# Reading an antibody interface with a TrmB N-terminal domain

The surface this antibody Fv covers is mostly helical, with adjoining loops and a short stretch of strand, and it mixes aromatic side chains with arginines and accessible backbone. It belongs to an archaeal transcription regulator, a TrmB N-terminal domain-containing protein.

Target sequence: MQVLLLGRDVDQENTRNAILKIISNEQAIQVLECSIDSPKSAYEISTTCNIPLTQVYRWVRKLHKMGLVRISGATNDAGKKYFMYKSKVREIKIVLSDTFSPKIEIS

Starting Fv: VH: QVQLVQSGAEVKKPGASVKVSCKASGYTSTDSIIEWVRQAPRQGLEWMGEIALEDGYIRLNQKFKDRVTMTRDTSTSTVYMELSSLRSEDTAVYYCARFPLDTYQEYWGQGTLVTVSS VL: DIVMTQTPLSLSVTPGQPASISCRSSQSLSISVDSSALYWYLHKPGQPPQLLIYEASNRASGVPDRFSGSGSGTDFTLKISRVEAEDVGVYYCMQALQSPITFGGGTKVEIK

Backbone model:
């Protein structure tokens, strides 16, 4: 069964393997957890998770390329532009099946 | 070729401020972080803080939080670090470094000697 | 803050002989089973610092293969299989797991 039940379909083997490698990384998980309940700026993620800014930006870019984080733009009251990041993922399930390859379900 | 060129050496008295500039040439991108690191005589490297070129956010070593300001001018590809209320122990070589977000190829400035003496 | 402790403080090495530098952190730098937020730099006289090794064991672009990094958790090692005259300088480990970023105290390598 392909992942059609919940959230994003992840059926390419290279994409599945990349997602599994990323979620085994503790900093990547911290970034996702810090930004799951509400959109956060890179500064908010950095201070909440106590991760250097350079590492936060590296993670949000990588996670966004993989479709696990969304980016939105905002403007403060002074007209200054900034970006917000939010995890698109609360749960990742690995489902074993009779097709000889595991399936990944994202919600 | 990417180069970071820093402003020249400065001699300051205690209590003054110093502002060091760091200009990128040859390649400019708003997807980089600029790190500031210093080295006092006979001492090791010390991280002062970082600024994101894209949006100007900063993180500072709390040791310097009340005395350091970092700013950027994206139109000239230049960042600035200002250290106030200078003390003799602030005598050091100050480095800026550009850490690209998608590689581990770092670019470092040549260093700026700041001497604080009465 | 994460404290980084390097040993030895200095090394005097016969050219062509190996060198080994140890870095110990006050807490684990592991970010995954095979990755740590640990970096090695060389600071040569008259030059800015140069990245040698990233994430404990990966050589940066242009770094000769005589440099290798290893270790995990709190204990890390930089090895130079055959020291050359151009390797003289002060070596620093650095952690980027947590803010503030911190460096070890440095290890001076000289040719005798």
């Amino acid at each position: 069964m392909q992942v059609l039940l919940l959230g994003r379909d992840v059926d390419q083997e290279n994409t599945r393997n990349a997602i599994l490698k990323i979620i085994s990384n503790e900093q990547a998980i911290q970034v996702l957890e810090c930004s799951i309940d509400s959109p956060k700026s890179a500064y908010e993620i950095s201070t909440t998770c106590n991760i250097p800014l350079t590492q936060v930006y590296r993670w949000v870019r990588k996670l966004h390329k993989m479709g696990l984080v969304r980016i939105s733009g905002a403007t403060n009251d002074a007209g200054k532009k900034y970006f917000m990041y939010k995890s698109k993922v609360r749960e990742i399930k690995i489902v074993l099946s009779d097709t000889f390859s595991p399936k990944i379900e994202i919600s | 070729q990417v180069q970071l060129v820093q402003s020249g050496a400065e001699v300051k008295k205690p209590g003054a401020s110093v502002k060091v500039s760091c200009k990128a040439s040859g390649y400019t991108s708003t997807d980089s972080i600029i790190e500031w690191v210093r080295q006092a005589p006979r001492q090791g490297l010390e991280w002062m803080g970082e600024i994101a070129l894209e949006d100007g956010y900063i993180r500072l070593n709390q040791k310097f939080k009340d005395r350091v300001t970092m700013t950027r001018d994206t139109s000239t590809s230049t960042v600035y670090m200002e250290l106030s209320s200078l003390r003799s122990e602030d005598t050091a070589v100050y480095y800026c470094a550009r850490f690209p977000l998608d590689t581990y190829q770092e670019y470092w400035g040549q260093g700026t000697l700041v001497t604080v003496s009465s | 803050d994460i404290v980084m402790t390097q040993t030895p403080l200095s090394l005097s090495v016969t050219p062509g002989q190996p060198a080994s530098i140890s870095c110990r952190s006050s807490q684990s730098l592991s970010i995954s089973v095979d990755s740590s937020a640990l970096y090695w730099y060389l600071h040569k006289p008259g030059q800015p610092p140069q990245l040698l090794i990233y994430e404990a064991s990966n050589r940066a672009s242009g770094v000769p293969d005589r440099f290798s990094g290893s270790g995990s958790g709190t204990d890390f090692t930089l090895k130079i299989s055959r020291v050359e005259a151009e390797d003289v300088g002060v070596y620093y480990c650095m952690q980027a797991l947590q803010s503030p970023i911190t460096f070890g105290g440095g290890t001076k390598v000289e040719i005798k």

All structures and binding effects here come from computation, not measurement. Binder residues carry H: (heavy) or L: (light), target residues have no prefix, and numbering is sequential along each chain.

At the start, CDR-H2 reaches from Tyr43 across Leu53 to Phe83, CDR-H3 meets Arg58 and Arg61, and the light chain touches Glu26, Gln27 and Asn50. Each candidate is built on and compared with the template, the best design so far.

## 1. Position L:31

In this binder, L:p.Ile31Leu is predicted to boost binding. This CDR-L1 residue keeps its backbone hydrogen bond with Glu26 and its packing against Gln27, but leaves Asn25. New hydrogen bonds join H:Glu50 to the Thr54 backbone and the L:Ala96 backbone to Gln27. Moving the side-chain branch away from the backbone may let the loop settle better. This candidate becomes the template.

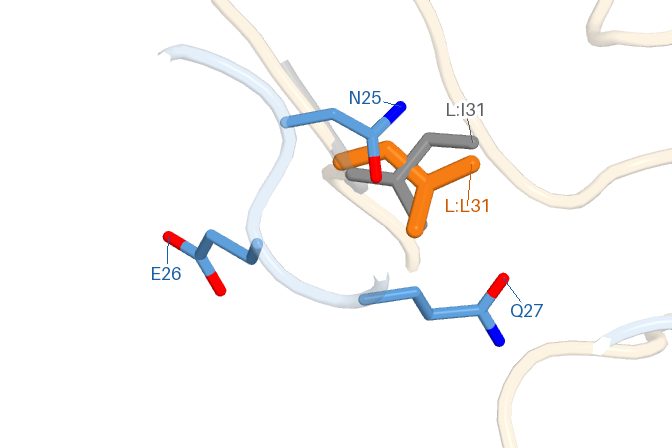
L:p.Ile31Leu beside Asn25, Glu26 and Gln27, with the old side chain gray, the new one orange and target residues blue. Throughout, dashed lines are the polar contacts of just the one model drawn; the text goes by what most predictions agree on, which may be fewer bonds.

## 2. Positions H:52, L:31 and L:99

If H:p.Ala52Leu, L:p.Leu31Tyr and L:p.Ser99Asp are applied, predicted binding falls sharply. The original residues touch Tyr57, Gln27 and Asn50, respectively. No reliable pose emerges for the candidate, so contacts cannot identify the cause.

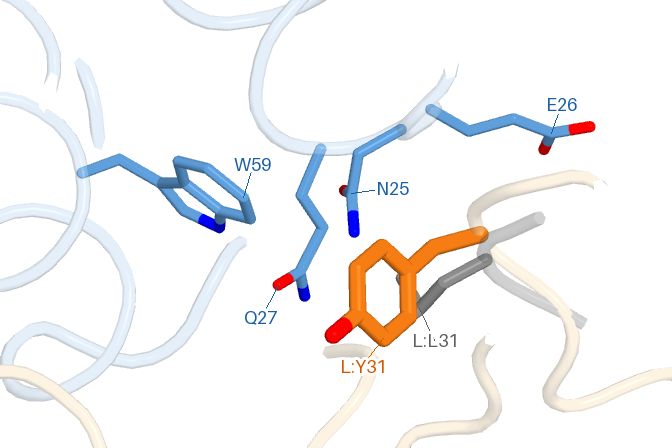
L:p.Leu31Tyr laid onto the template's pose, near Asn25, Glu26, Gln27 and Trp59.

## 3. Positions H:50, H:57 and L:97

There is reason to expect that H:p.Glu50Trp, H:p.Tyr57Val and L:p.Leu97Met together make binding much weaker. In the template, H:Glu50 hydrogen-bonds to Leu53 and Thr54, while H:Tyr57 lies against Ser41, Tyr43 and Tyr82. Losing the carboxylate and that ring could both matter, but the new pose is too uncertain to tell.

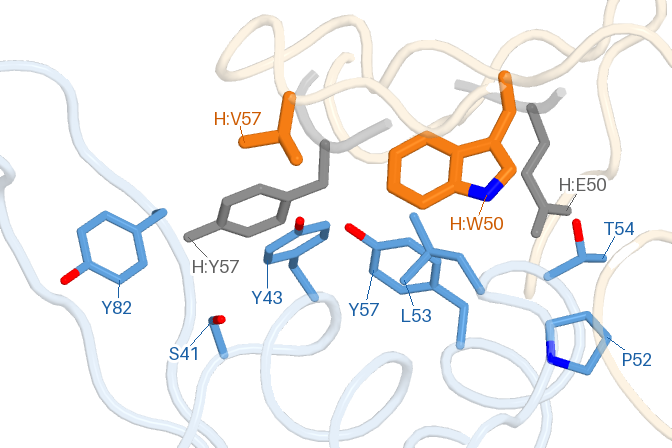
H:p.Glu50Trp and H:p.Tyr57Val with Tyr43, Leu53, Thr54 and Tyr82.

## 4. Positions H:58, L:31 and L:97

Predicted affinity for the candidate with H:p.Ile58Ser, L:p.Leu31Ile and L:p.Leu97Tyr goes down. L:Tyr97 adds a hydrogen bond to Glu26 and H:58 stays peripheral, but H:Glu35, H:Glu50 and H:Phe99 lose contacts with Thr54. Given candidate 1, the return to isoleucine probably contributes.

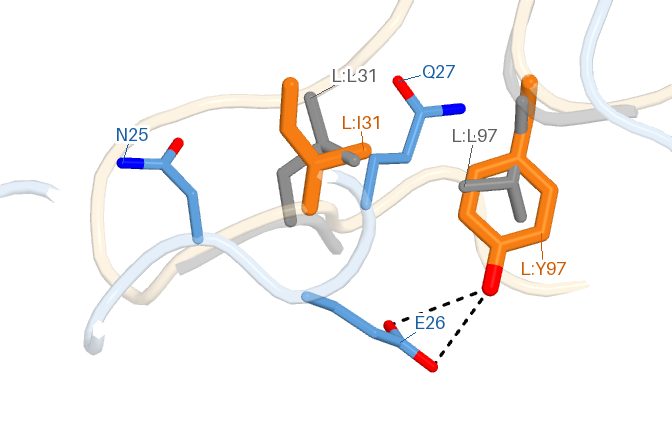
L:p.Leu31Ile and L:p.Leu97Tyr beside Asn25, Glu26 and Gln27.

## 5. Position H:101

In this binder, H:p.Leu101Val leaves predicted binding about the same. The shorter CDR-H3 side chain still touches Tyr57 but no longer reaches Arg58 or Arg61. New packing elsewhere, on Tyr82 and Gln55, may compensate. The Thr54 contacts lost in candidate 4 disappear here too, so their loss need not be costly. The template keeps leucine.

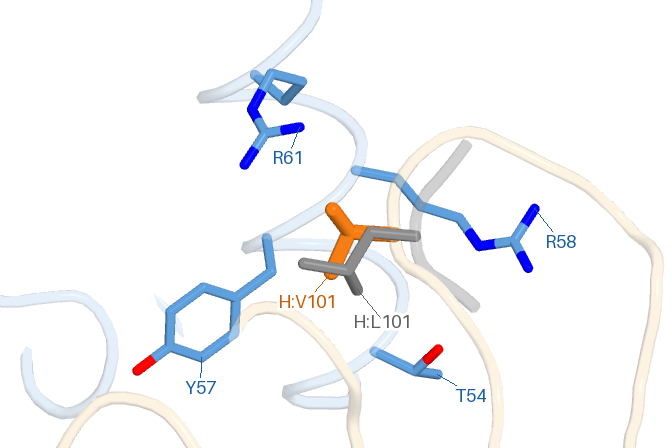
H:p.Leu101Val among Thr54, Tyr57, Arg58 and Arg61.

## 6. Position H:58

If H:p.Ile58Leu is applied, binding is expected to stay roughly flat. Either side chain only grazes Tyr43 and Leu53 from CDR-H2, so the target presumably has little way to distinguish them. The mutation is not carried forward.

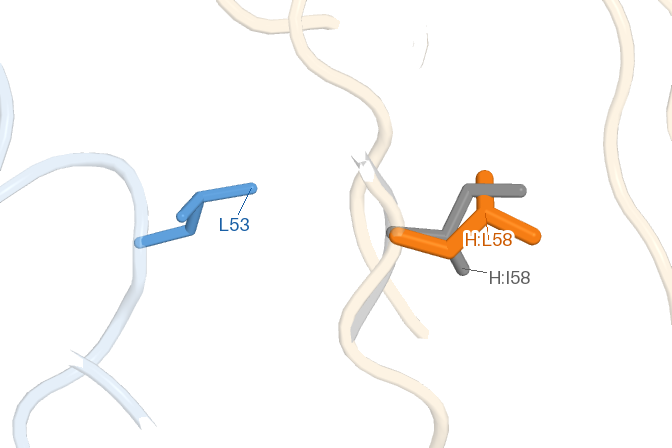
H:p.Ile58Leu near Leu53.

## 7. Position L:99

There is reason to expect that L:p.Ser99Arg makes binding far weaker. Serine in CDR-L3 hydrogen-bonds to Asn50 through its backbone, whereas the arginine candidate cannot be placed with confidence. A long, positively charged side chain may disturb this close approach, though no new contacts are available to confirm that.

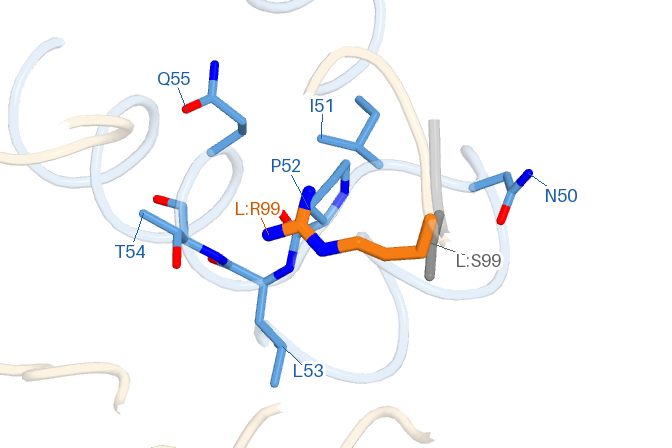
L:p.Ser99Arg laid onto the template's pose, beside the stretch from Asn50 to Gln55.

## 8. Position L:31

Predicted affinity for the L:p.Leu31Val variant goes down. Valine keeps the Glu26 and Gln27 contacts and leans on Asn25, as the starting isoleucine does. Both branch at the beta carbon and both trail leucine, suggesting that shape matters here beyond hydrophobicity.

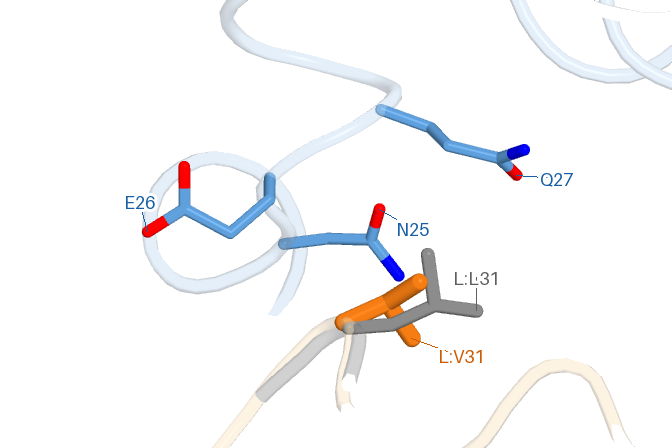
L:p.Leu31Val beside Asn25, Glu26 and Gln27.

## 9. Positions H:59, L:97 and L:99

In this binder, H:p.Arg59Lys, L:p.Leu97Ile and L:p.Ser99Thr together reduce modelled binding. Arginine's branched guanidinium group can serve several partners, and H:Arg59 hydrogen-bonds to Ser46 and Asn50; lysine bonds to Thr47 instead. L:Ile97 keeps the backbone bond to Gln27, but L:Thr99 loses those to Asn50. Either loss around Asn50 could explain the decline.

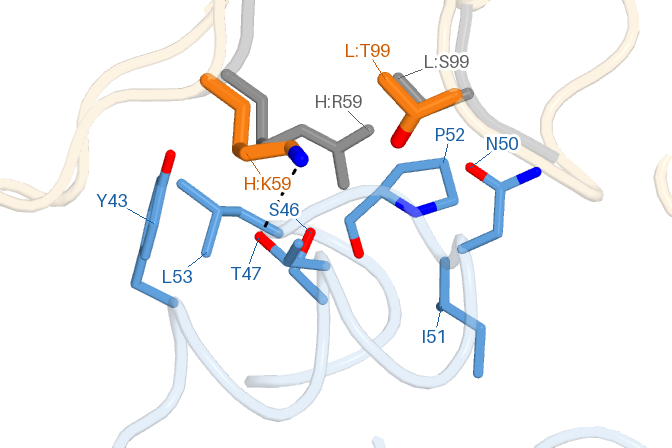
H:p.Arg59Lys and L:p.Ser99Thr with Ser46, Thr47, Asn50 and Pro52.

## 10. Positions H:50, H:54 and H:58

If H:p.Glu50Leu, H:p.Glu54Phe and H:p.Ile58Leu are applied, computed binding drops steeply. H:Leu50 touches Leu53, but its side chain cannot hydrogen-bond to it or to Thr54. H:Phe54 contacts Lys81 in place of Phe83, and H:Arg59 loses part of its network. Since H:p.Ile58Leu alone is neutral, suspicion falls on the other two, especially the loss of a polar partner for the target backbone.

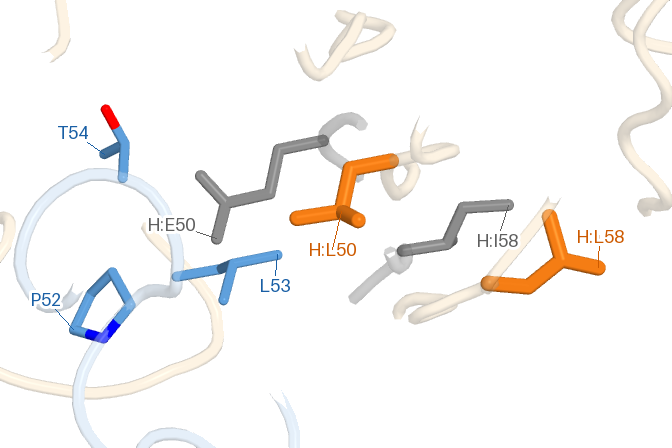
H:p.Glu50Leu and H:p.Ile58Leu near Pro52, Leu53 and Thr54.

## 11. Positions H:54, H:55 and H:104

There is reason to expect that H:p.Glu54Trp, H:p.Asp55Phe and H:p.Tyr104Glu make binding neither stronger nor weaker. H:Trp54 and H:Glu104 give up packing on Phe83 and Arg58, respectively. H:Phe55 trades a hydrogen bond to Tyr57 for packing along the strand from Lys81 to Phe83. Gains and losses may cancel, and the template stands.

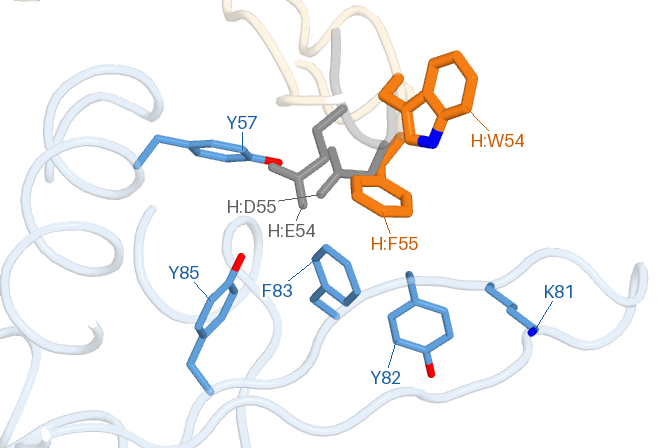
H:p.Asp55Phe and H:p.Glu54Trp with Tyr57, Lys81, Tyr82 and Phe83.

## 12. Positions H:57, H:59 and H:101

Predicted affinity for the candidate with H:p.Tyr57Lys, H:p.Arg59Lys and H:p.Leu101Asp goes down. H:Lys57 retains only Tyr43, and H:Lys59 makes none of arginine's hydrogen bonds. H:Asp101 exchanges leucine's packing for a salt bridge with Arg61, which apparently cannot offset the combined losses.

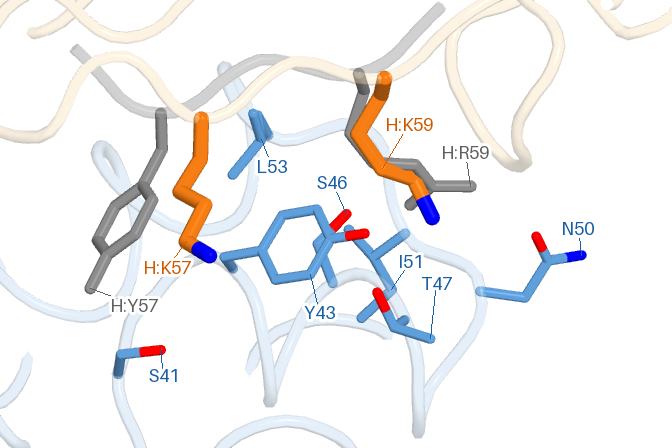
H:p.Arg59Lys and H:p.Tyr57Lys with Ser41, Tyr43, Ser46 and Asn50.

## 13. Positions H:29, H:54 and H:57

In this binder, H:p.Ser29Phe, H:p.Glu54Ile and H:p.Tyr57Phe together boost predicted binding. H:Ile54 keeps Phe83 and adds Tyr57, placing a nonpolar side chain against two aromatic rings. H:Phe57 preserves the packing on Ser41, Tyr43 and Tyr82 without a hydroxyl, while H:29 has no lasting target contact before or after. H:Asp55 and H:Asp102 also gain packing.

Better coverage of the aromatic patch is a plausible reason, but no mutation is tested alone. All three enter the template.

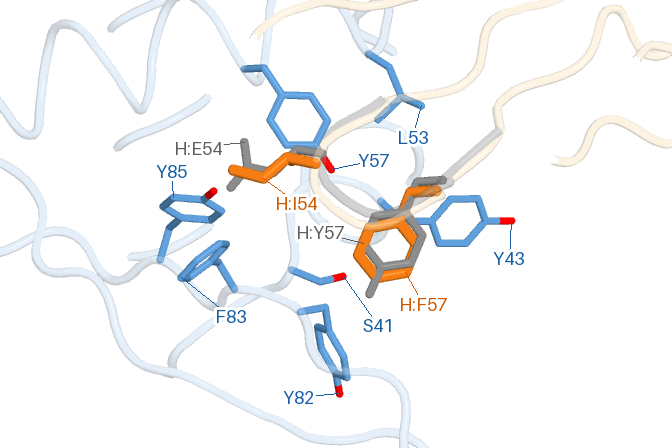
H:p.Tyr57Phe and H:p.Glu54Ile with Tyr43, Tyr57, Tyr82 and Phe83.

## 14. Position H:33

If H:p.Ile33Val is applied, predicted binding stays about level. One carbon smaller, this CDR-H1 residue keeps Thr54 but loses Tyr57, perhaps cheaply because other heavy-chain residues still cover that ring. Isoleucine stays in the template.

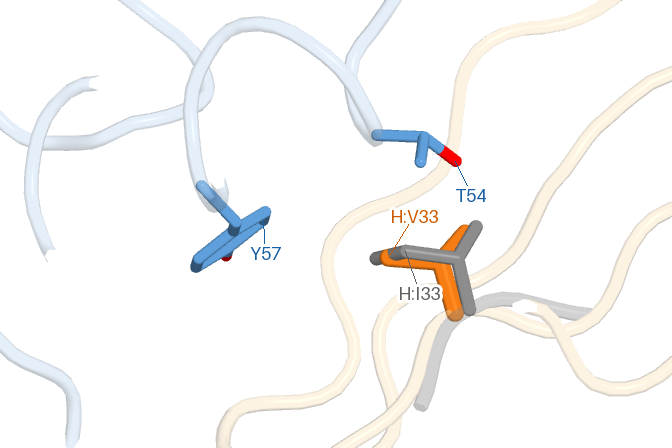
H:p.Ile33Val beside Thr54 and Tyr57.

## 15. Positions H:59, L:31 and L:101

There is reason to expect that H:p.Arg59Tyr, L:p.Leu31Lys and L:p.Ile101Leu make binding much weaker. Both light-chain positions keep their contacts. H:Tyr59 rests on Thr47 and Leu53 but loses Tyr43 and the hydrogen bonds to Ser46 and Asn50, and H:Glu50 releases the Thr54 backbone. This points toward the arginine replacement without isolating it.

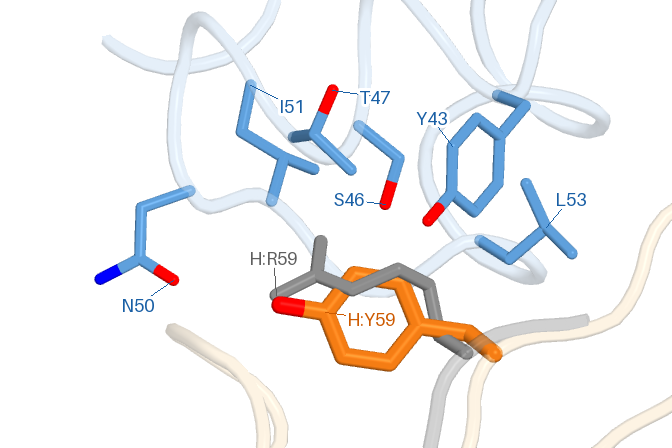
H:p.Arg59Tyr among Tyr43, Ser46, Thr47, Asn50 and Leu53.

## 16. Positions H:31, H:52 and L:99

Predicted affinity for the candidate with H:p.Asp31Ile, H:p.Ala52Val and L:p.Ser99Thr falls a long way. H:31 remains marginal, and L:Thr99 this time keeps the Asn50 bonds. H:Val52 adds Leu53, yet H:Ile54 and H:Asp55 stop packing against Tyr57, and H:Asp102 loses its salt bridge with Lys65. Framework H:Arg72 also nears the like-charged Lys80. Extra bulk at H:52 might displace its neighbours, but the cause is unresolved.

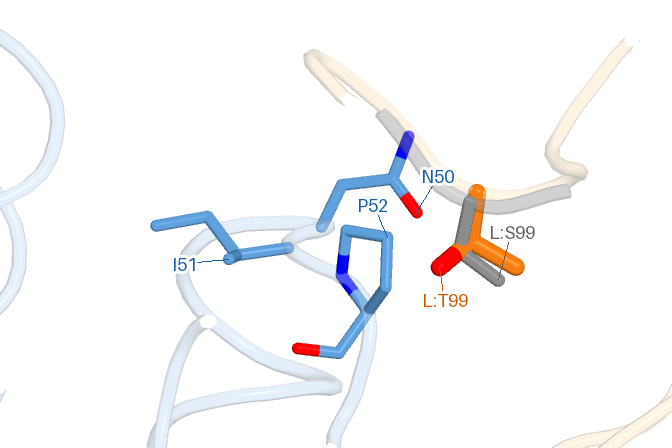
L:p.Ser99Thr beside Asn50, Ile51 and Pro52.

## 17. Position H:55

In this binder, H:p.Asp55Val is predicted to reduce binding. Valine keeps Tyr82 but loses both the hydrogen bond and the packing with Tyr57, and neighbouring H:Ile54 lets go of Tyr57 and Phe83. Phenylalanine is tolerated in candidate 11, so charge may be dispensable; valine seems to offer neither aspartate's bond nor a ring's broad surface.

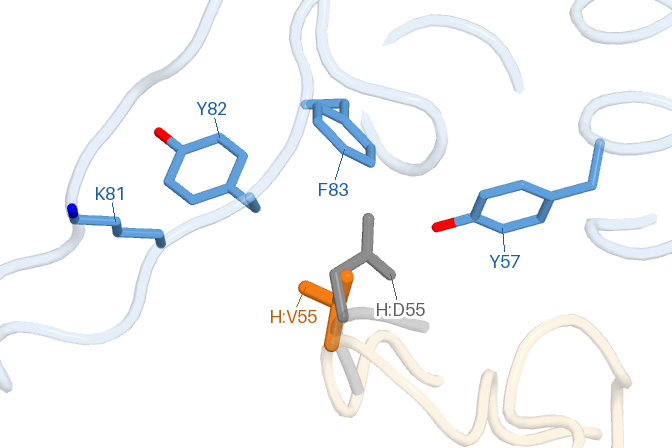
H:p.Asp55Val with Tyr57, Lys81, Tyr82 and Phe83.

## 18. Positions H:33, L:30 and L:99

If H:p.Ile33Leu, L:p.Ser30Asp and L:p.Ser99Phe are applied, binding is expected to change little. H:Leu33 adds Leu53, and L:Asp30, like serine, only brushes Glu26. L:Phe99 keeps the backbone-to-backbone bond with Asn50 and rests against that residue, so size alone is unlikely to explain candidate 7. Lost hydrogen bonds from H:Arg59 to Asn50 and H:Thr103 to Arg58 may balance the added packing. The template is unchanged.

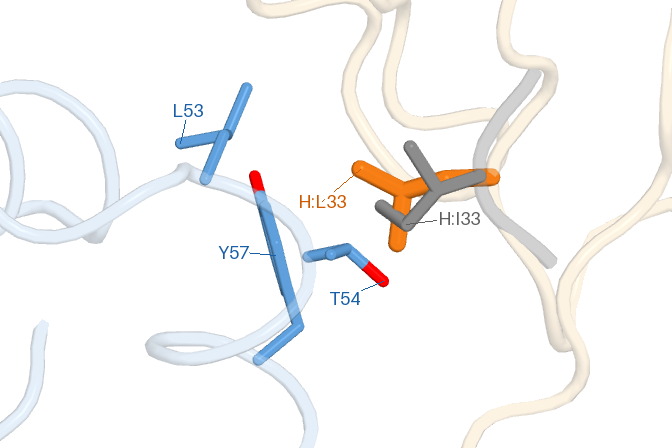
H:p.Ile33Leu beside Leu53, Thr54 and Tyr57.

## What this target wants from a binder

The best design is candidate 13, which carries L:p.Ile31Leu, H:p.Ser29Phe, H:p.Glu54Ile and H:p.Tyr57Phe. Its predicted binding is far better than that of the starting Fv, and its interface is modelled with confidence.

Final Fv: VH: QVQLVQSGAEVKKPGASVKVSCKASGYTFTDSIIEWVRQAPRQGLEWMGEIALIDGFIRLNQKFKDRVTMTRDTSTSTVYMELSSLRSEDTAVYYCARFPLDTYQEYWGQGTLVTVSS VL: DIVMTQTPLSLSVTPGQPASISCRSSQSLSLSVDSSALYWYLHKPGQPPQLLIYEASNRASGVPDRFSGSGSGTDFTLKISRVEAEDVGVYYCMQALQSPITFGGGTKVEIK

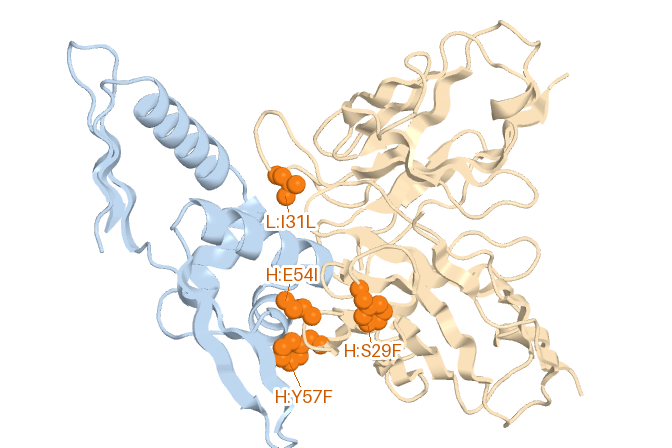
The whole final complex, with the target pale blue, the binder pale orange and side chains that differ from the start as orange spheres.

The predictions favor a CDR-H2 that combines polar anchors with nonpolar packing. H:Glu50 satisfies the backbone at Leu53 and Thr54, H:Arg59 bridges Ser46 and Asn50, and H:Asp55 bonds to Tyr57. Around them, a small H:Ala52, an aliphatic H:Ile54 and an aromatic H:Phe57 cover the target's rings. Except at H:55, these preferences rest on combined mutations.

In the light chain, they favor leucine at L:31 over the beta-branched isoleucine and valine, and a residue at L:99, such as serine, that keeps its backbone paired with Asn50. CDR-H3 faces the basic helix, offering backbone hydrogen bonds to Arg58 and the acidic H:Asp102 to Arg61 and Lys65.

Conservative aliphatic swaps appear tolerated at H:33, H:58 and H:101. The predictions argue against arginine at L:99 and valine at H:55 and, less directly, against giving up the hydrogen bonds of H:Glu50 or H:Arg59.